# Nanobody mutations against a Bradyrhizobium carrier domain

The target was a carrier domain-containing protein from Bradyrhizobium.

Target sequence: MPPNTGQTLALVYGCLDEINDLRPPEEAIEKRPDVLLVGEGGSLDSLALTMLILNLERQASKMSGKEISLLDGRELEDNLARFATPAALAELVDEAVGA

Starting nanobody, numbered sequentially rather than by an antibody scheme: QVQLVESGGGLAKPGGSLRLSCVATGTTFRLILPGWYRQAPGKDRELVAEINIIGLTKYADSVKGRFTISRDDAKNAVYLQMSDLKSEDTAVYYCNIIFARKTLDTIEVYDYWGQGTRVTVSS

Backbone model:
């Protein structure tokens, strides 16, 4: 298993668990690589997205020993792709950690 | 202490333009969810526009296509470009910014409002 696929995706799922703890069970976000998080039909509102991003940054920083930022000056279309699903987020985290 | 400094309001004619600015000072926190709200006399405060941490925008139906929200994170600023102004846009406009601060154990979220800037559109 590639290190970024399994380990980083599990990190993303852990952050989703924290969000789900604050939701009714019927509104829980499925922990699947392709579930839509943002954009049309996405399951995160803006505050939940913010909490996910900031928690991912905290956890990635702990894991890597670096200060990790997932937010940059990317164009909206790039951000929609990178934040759209847990798989895309895991990839973004791996890139930020590898940099 | 965080301060939101609003500017850019005033008097405009129908069809005119104004640009509102809101600059946050006194903080190293990130701008998480900046937005603009407005309140016309005798009405409830309503969302005009917001722009989230990844740049997604939301607009009230009444302003779509005429107003544009933007953010400049380097300046801790949020802007509202208002074009094709109409008399029904007359209101006090409020900047609202949600900030976040990360600690070792948690994320703290703070909600701040500006004092408001008056926009009047009349012939």
């Amino acid at each position: 298993m590639p290190p970024n696929t399994g380990q980083t995706l599990a990190l993303v799922y852990g952050c989703l668990d924290e969000i789900n703890d604050l939701r009714p069970p019927e509104e829980a976000i499925e922990k699947r690589p392709d579930v839509l998080l943002v954009g049309e039909g996405g399951s995160l509102d803006s505050l939940a997205l913010t909490m996910l991003i900031l928690n991912l940054e905290r956890q990635a920083s702990k894991m890597s020993g670096k200060e990790i930022s997932l937010l940059d000056g990317r164009e909206l279309e790039d951000n929609l792709a990178r934040f759209a699903t847990p798989a895309a987020l895991a990839e973004l985290v791996d890139e930020a950690v590898g940099a | 202490q965080v301060q939101l400094v609003e500017s850019g309001g005033g008097l405009a004619k129908p069809g005119g333009s104004l640009r509102l600015s809101c600059v946050a000072t006194g903080t190293t926190f990130r701008l998480i969810l900046p937005g603009w709200y407005r309140q016309a006399p005798g009405k409830d405060r309503e969302l005009v526009a917001e722009i989230n941490i990844i740049g997604l925008t939301k607009y009230a139906d009444s302003v779509k296509g005429r107003f544009t929200i933007s953010r400049d994170d380097a300046k801790n600023a949020v802007y509202l470009q208002m074009s094709d102004l109409k008399s029904e846009d007359t209101a006090v406009y409020y900047c609202n910014i949600i900030f976040a601060r990360k600690t070792l154990d948690t994320i703290e979220v703070y909600d701040y409002w500006g004092q408001g800037t008056r926009v009047t559109v009349s012939s």

All structures and binding effects described here were computed, and none was measured.

## Trial 1: I32V/T57K

The I32V/T57K variant was expected to be a stronger binder than the starting design and became the incumbent. In CDR1, valine kept the contact that isoleucine had made with target T50, despite being a carbon smaller. Position 57 in CDR2 made no consistent contact as either threonine or lysine. The contacts therefore did not explain the gain, and neither mutation could be credited alone.

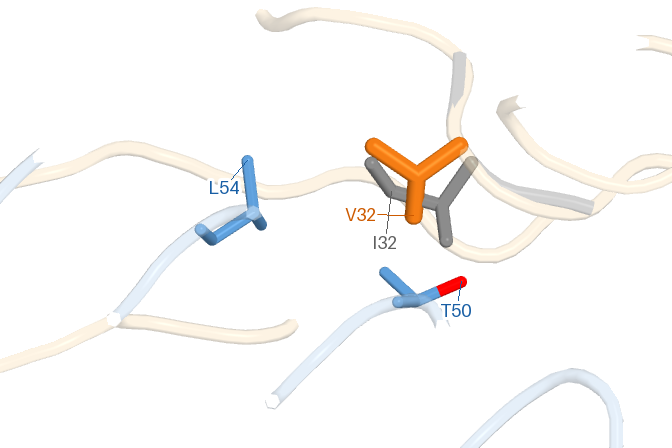
I32V is shown near target T50 and L54, with the old side chain in gray, the new one in orange and target residues in blue. Throughout, dashed lines are the polar contacts of just the one model drawn; the discussion ignores those that don't recur across predictions.

## Trial 2: D105S

D105S was predicted to leave binding essentially unchanged and was not kept. Aspartate and serine at this CDR3 position both only grazed target R58. An acid near an arginine might look useful, but removing the charge had little effect, suggesting that the two had not formed an important pair.

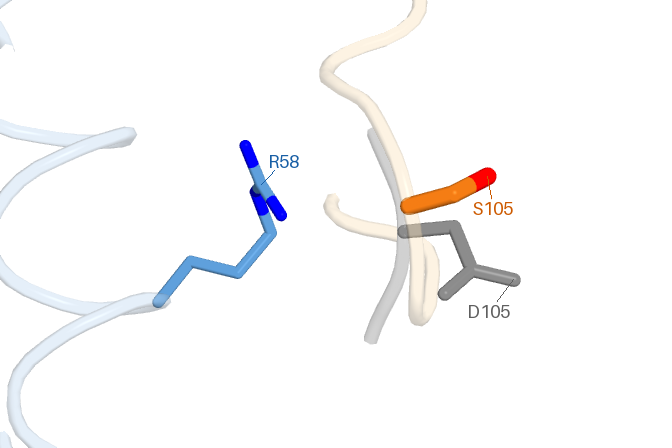
D105S is shown with target R58.

## Trial 3: I54V/T103Y

I54V/T103Y was expected to reduce affinity, so the incumbent stayed. Valine in CDR2 still met target L49 and F83, though with less hydrocarbon to offer them. In CDR3, tyrosine lost the light contact of T103 with target R58. Binder L104 also lost its backbone hydrogen bond to R58, while binder I53 gained contact with target L49. Either poorer hydrophobic filling or a disturbed CDR3 could have been responsible.

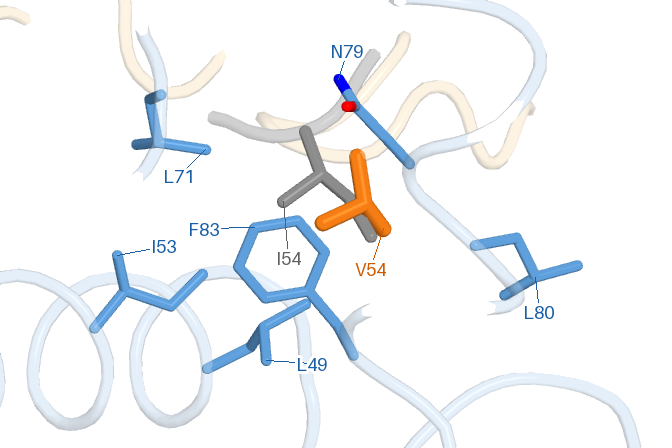
I54V is shown among target L49, I53, L71, N79, L80 and F83.

## Trial 4: V109L

With V109L, the nanobody was predicted to bind better, and this variant became the incumbent. Valine in CDR3 had scarcely reached target M51, whereas the longer leucine rested against it, probably burying more of the nonpolar methionine. Elsewhere, binder I53 gained contacts with target L49 and I53, and the backbone of binder L104 formed a hydrogen bond to target K62. Binder N52 lost its hydrogen bond to target S46.

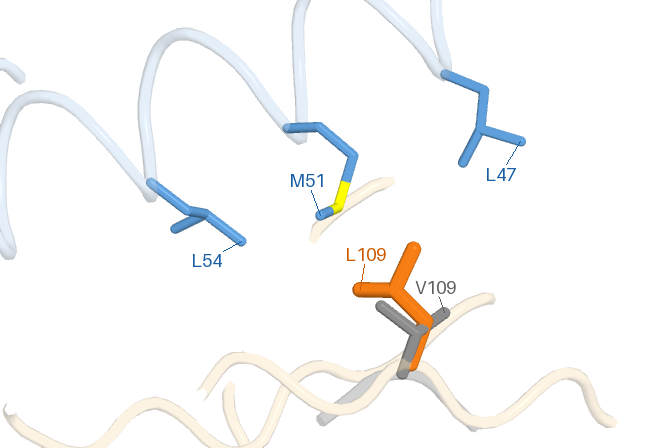
V109L is shown with target L47, M51 and L54.

## Trial 5: R30F/T103W

The R30F/T103W variant was expected to be a weaker binder and was discarded. Phenylalanine in CDR1 exchanged a salt bridge with target E57 for a nonpolar contact with target L71. Tryptophan at 103 found no lasting partner, and neighbouring L104 lost its contact and hydrogen bond with target K62, although binder N52 regained its bond to target S46. As in trial 3, an aromatic residue at 103 accompanied a loosened L104, hinting that bulk there disturbed the loop.

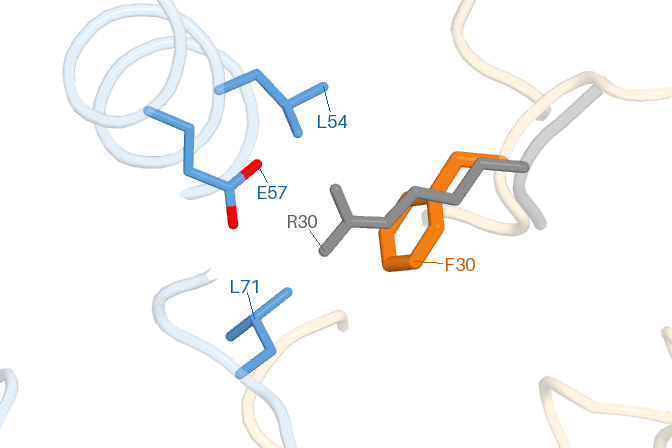
R30F is shown with target L54, E57 and L71.

## Trial 6: I107V

I107V was expected to have little effect on affinity, and the incumbent was retained. Isoleucine in CDR3 had lain against target M51, L54 and N55 on a helix face. Valine kept the hydrophobic partners but no longer reached N55, while binder K102 added contact with target E57. Covering M51 and L54 appeared to be enough in this setting.

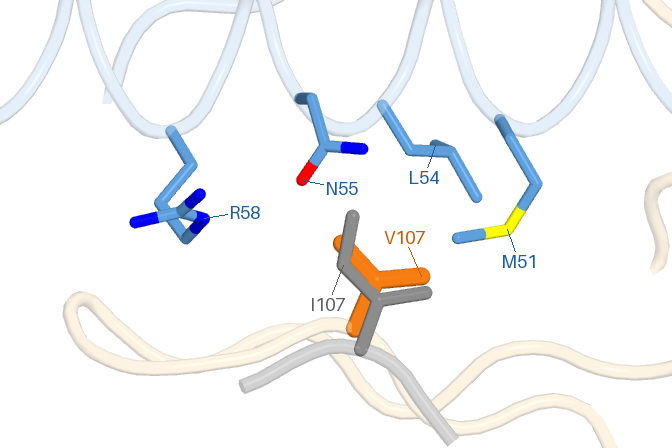
I107V is shown against target M51, L54, N55 and R58.

## Trial 7: I54A

The nanobody carrying I54A was predicted to bind far worse and was rejected. Isoleucine had spanned target L49 and F83, but the methyl group of alanine reached only F83. A new contact between binder K102 and target R58 did not compensate. This single mutation isolated the importance of binder position 54, where truncation probably left a hydrophobic space underfilled.

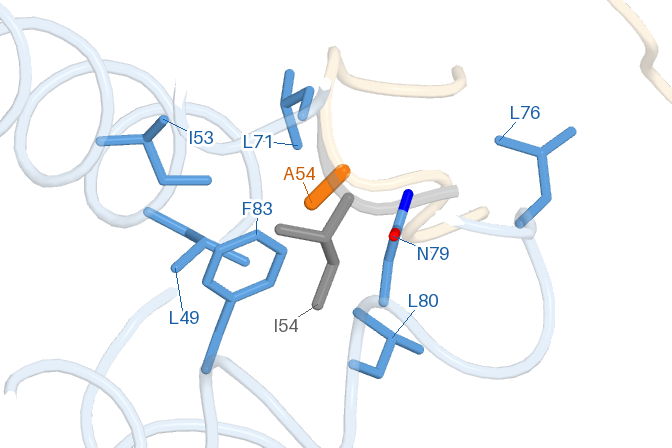
I54A is shown among target L49, I53, L71, L76, N79, L80 and F83.

## Trial 8: G55R

Predicted binding was about the same with G55R, which was not adopted. Glycine in CDR2 had only brushed target L76, whereas arginine lay along L76 and E77. Binder R30, N52 and L109 gained interactions with target L54, S46 and L47, respectively, but binder I53 withdrew from target L49 and I53. The gains may have been offset by this loss of hydrophobic packing.

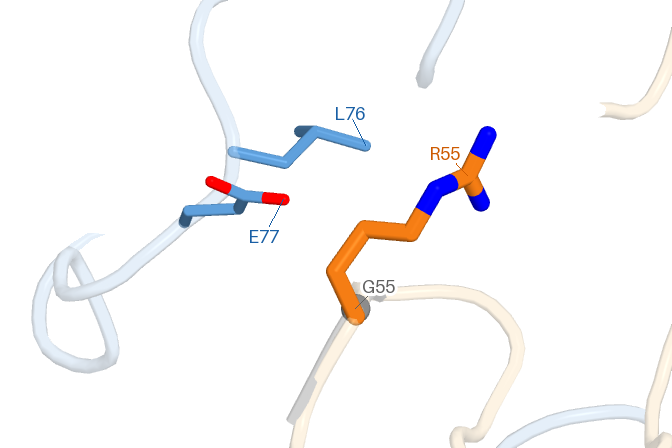
G55R is shown with target L76 and E77.

## Trial 9: I53K/T106I

I53K/T106I was expected to reduce affinity sharply and was discarded. Binder I53 in CDR2 had nestled among target L49, T50, I53, L54 and L71, while T106 in CDR3 had only skimmed target R58. The variant could not be placed reliably on the target, so its contacts were unknown. Lysine was the likelier cause, since burying a charge among nonpolar side chains is costly, but it was not tested alone.

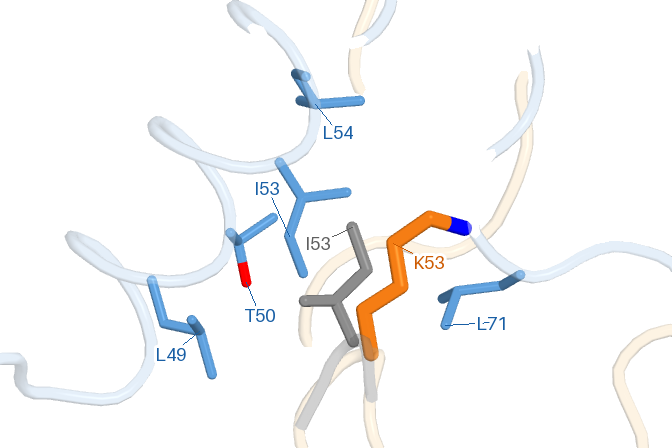
I53K is shown with target L49, T50, I53, L54 and L71.

## Trial 10: R30Q/I107F

The R30Q/I107F variant was expected to bind about as well as the incumbent, which stayed. Glutamine gave up the salt bridge to target E57 and only lightly touched target L71. Phenylalanine preserved the contacts with target M51, L54 and N55. Binder L104 shifted to target K66 and E67, losing its backbone hydrogen bonds to R58 and K62. Unless the mutations offset each other, the salt bridge was dispensable and position 107 could accommodate a ring.

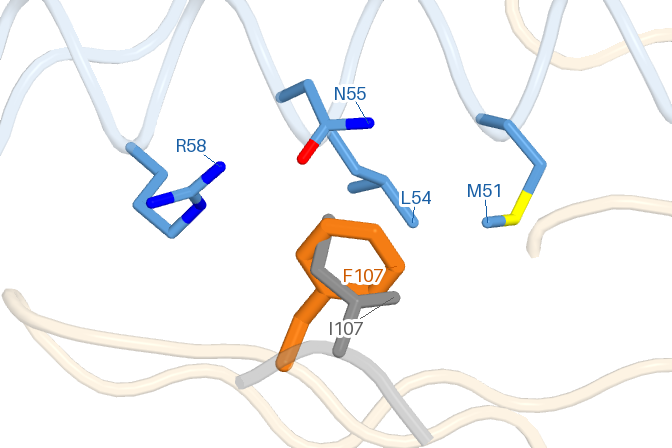
I107F is shown against target M51, L54, N55 and R58.

## Trial 11: D105S/T106V

D105S/T106V made no appreciable difference to predicted affinity and was not carried forward. Both CDR3 positions remained at the fringe of target R58, and binder K102 added contact with target E57. Replacing the threonine hydroxyl with a methyl group presumably achieved little because there was almost no target surface for it to cover.

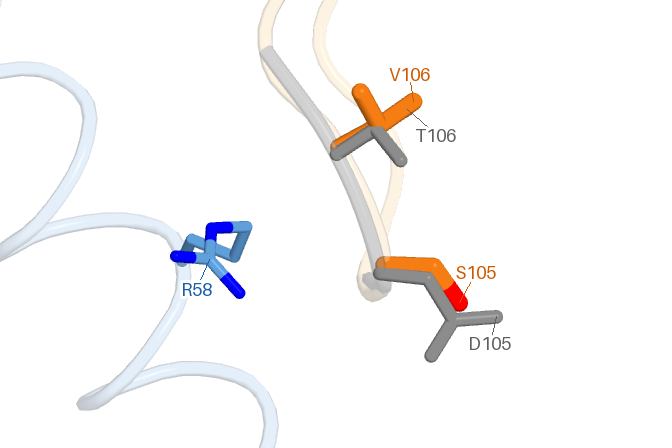
D105S and T106V are shown with target R58.

## Trial 12: I54R/D105N

The I54R/D105N variant was expected to be a much weaker binder and was rejected. No dependable binding arrangement emerged. Isoleucine had contacted target L49 and F83, a nonpolar setting poorly suited to a charged arginine, whereas D105 had been marginal to target R58. Because position 105 had tolerated serine and position 54 had not tolerated alanine, I54R was the more plausible cause.

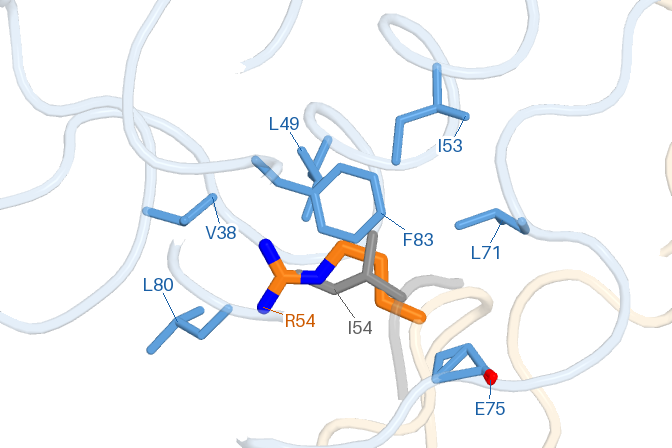
I54R is shown among target V38, L49, I53, L71, E75, L80 and F83.

## Trial 13: T106K

T106K was predicted to be roughly neutral for binding, leaving the incumbent in place. Lysine, like threonine, made only glancing contact with target R58, and binder K102 again added contact with target E57. Tolerance of a positive charge near an arginine suggested that this side chain remained largely in solvent.

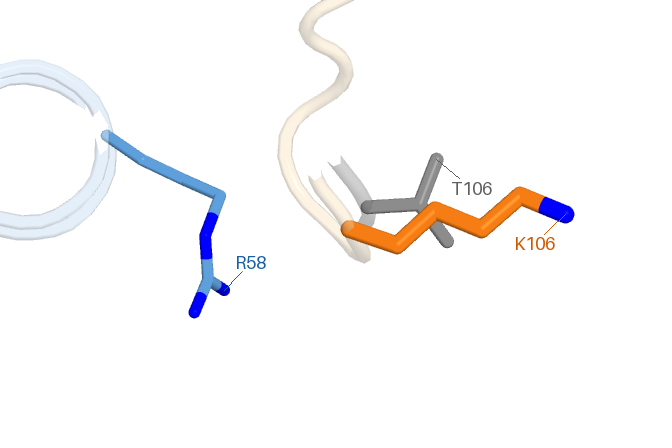
T106K is shown with target R58.

## Trial 14: K102T/L104F/T106S/I107V

Together, K102T/L104F/T106S/I107V were expected to enhance affinity, and all four CDR3 mutations entered the incumbent. K102 had contacted target L54 and formed a salt bridge with target E57; threonine instead leaned on target R58. Phenylalanine at 104 kept the backbone hydrogen bond to R58 and the contact with target K62, but lost the bond to K62 and the contact with target S61. S106 stayed peripheral, and V107 covered target M51, L54 and N55.

The backbone of binder D105 also gained a hydrogen bond to R58. A better fit of the loop around this arginine may have outweighed the lost interactions, although no single mutation could be assigned the benefit.

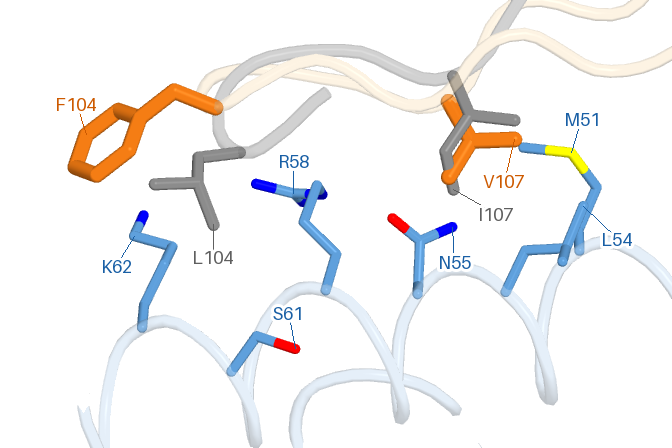
I107V and L104F are shown with target M51, L54, N55, R58, S61 and K62.

## Trial 15: S106Y

With S106Y, expected affinity hardly moved, and serine was retained. Even the large tyrosine ring did no more than graze target R58. This agreed with the earlier valine and lysine results, in which the chemistry at binder position 106 had seemed to matter little.

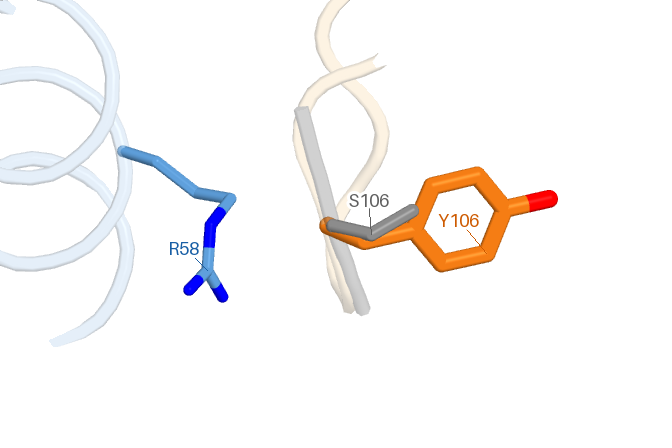
S106Y is shown with target R58.

## Trial 16: V32G/L33H

The V32G/L33H variant was predicted to bind worse and was set aside. Glycine gave up most of the contact between CDR1 and target T50, while histidine still met target S46. Binder N52 replaced binder E50 as the hydrogen-bond partner of S46, and binder I98 reached target L47, but binder I53 lost contact with target I53. Lost packing and a more flexible CDR1 were plausible causes, though the more polar histidine could also have contributed.

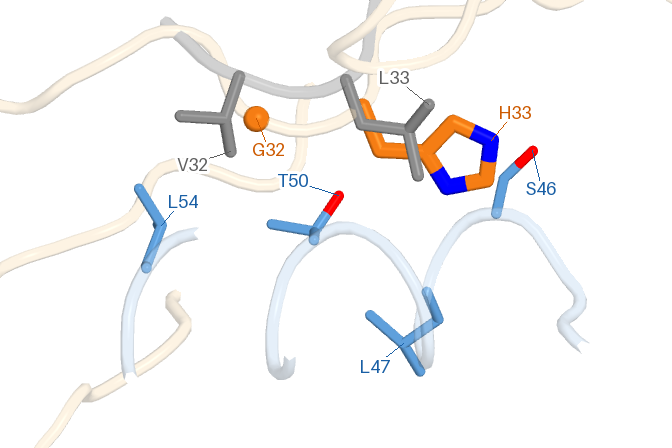
V32G and L33H are shown with target S46, L47, T50 and L54.

## Trial 17: S106G/L109R

S106G/L109R was expected to reduce affinity and was not kept. Glycine remained marginal to target R58, while arginine left target M51 for L47. Binder D105 lost its backbone hydrogen bond to R58 and binder I53 lost target L49, although binder N52 gained contact with target S46. Uncovering M51 was a likely cost, consistent with trial 4, but glycine may also have loosened CDR3.

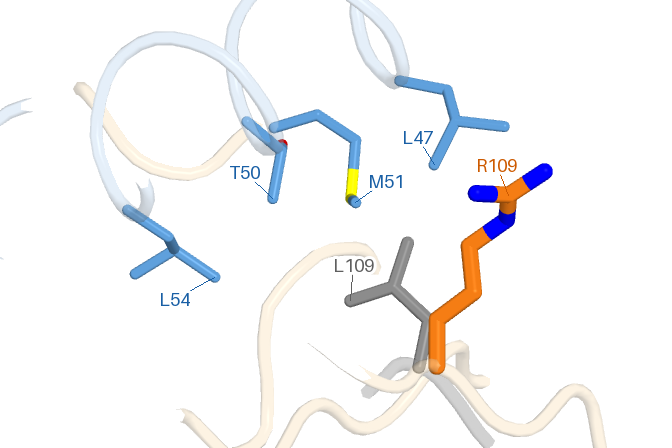
L109R is shown with target L47, T50, M51 and L54.

## Trial 18: T28S/V107I

The T28S/V107I variant was expected to be a weaker binder, so the incumbent stood. Neither residue at CDR1 position 28 engaged the target consistently. Isoleucine at 107 met target M51, L54 and N55 just as valine had, and binder L56 gained contact with target L80. These contacts did not explain the decline. The opposite exchange had been neutral in trial 6, so either the altered CDR3 or T28S may have mattered.

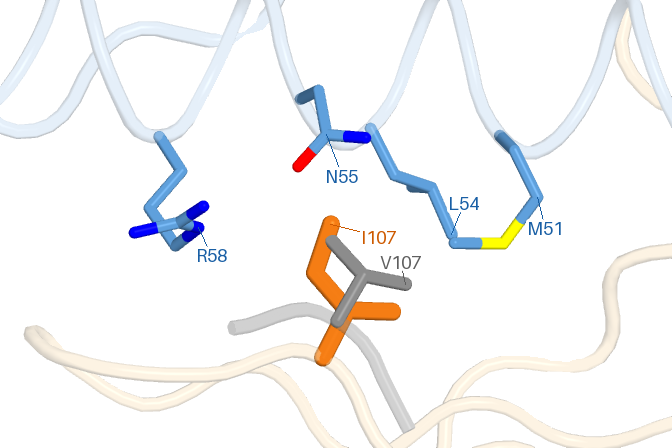
V107I is shown against target M51, L54, N55 and R58.

## Trial 19: G55L/V107T

With G55L/V107T, the nanobody was predicted to bind worse, and the pair was rejected. Leucine made fuller contact with target L76, but binder I53 lost target L49, as it had with G55R. Threonine kept target M51 and L54 and formed a hydrogen bond to target N55. Binder N52 and F104 also gained hydrogen bonds, to target S46 and K62. These bonds may not have repaid the cost of placing a hydroxyl beside nonpolar residues or of shifting CDR2.

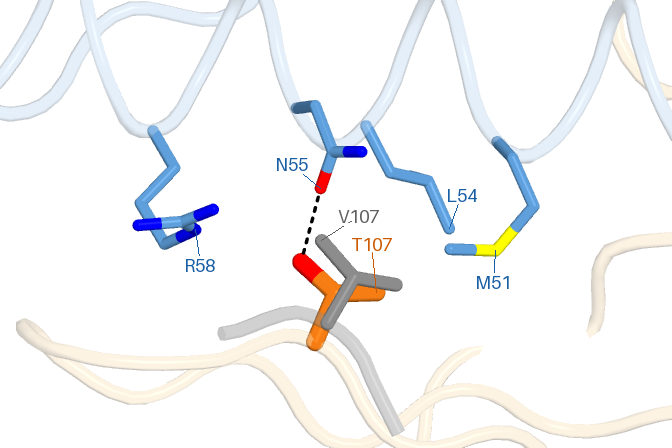
V107T is shown against target M51, L54, N55 and R58.

## The final design

The best design was the incumbent from trial 14, carrying I32V/T57K/K102T/L104F/T106S/I107V/V109L. It was predicted to bind far better than the starting nanobody, and its interface was modelled with confidence.

Final sequence: QVQLVESGGGLAKPGGSLRLSCVATGTTFRLVLPGWYRQAPGKDRELVAEINIIGLKKYADSVKGRFTISRDDAKNAVYLQMSDLKSEDTAVYYCNIIFARTTFDSVELYDYWGQGTRVTVSS

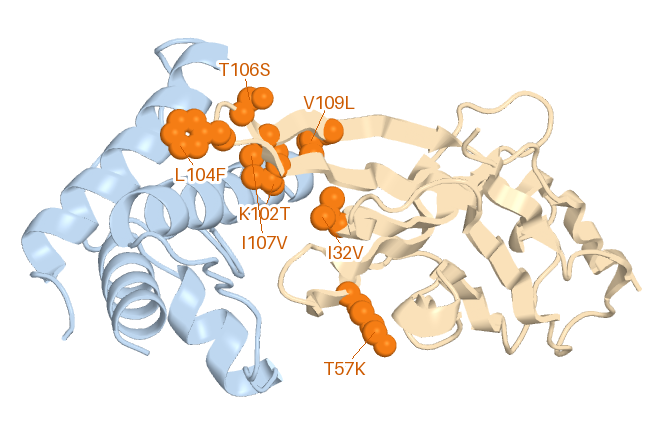
The final complex is shown with the target in pale blue, the binder in pale orange and side chains that differ from the start as orange spheres.

## What the target wants from a binder

The predictions favored hydrophobic coverage of the target's helices. In CDR2, binder I53 occupied the patch formed by target L49, T50, I53, L54 and L71, while binder I54 met target L49 and F83 and bonded to N79 through its backbone. Isoleucine was the preferred residue at both positions. In CDR3, leucine at 109 was favored for reaching target M51, and a nonpolar residue at 107, valine in the final loop, suited target M51, L54 and N55.

Around this core, binder V32 and L33 covered target T50 and S46, and binder E50 formed a hydrogen bond to S46. Target R58 was held by binder T102 and the backbones of F104 and D105. The side chains at 105 and 106 tolerated substitution, and the salt bridge from binder R30 to target E57, though retained, did not appear essential.

The predictions argued most directly against truncating binder position 54. With less certainty, because these mutations came in pairs, they also disfavored positive charge at 53, 54 or 109, glycine at 32, aromatic bulk at 103 and a polar residue at 107. Extra contacts at the rim brought no predicted benefit when they came with poorer packing of binder I53.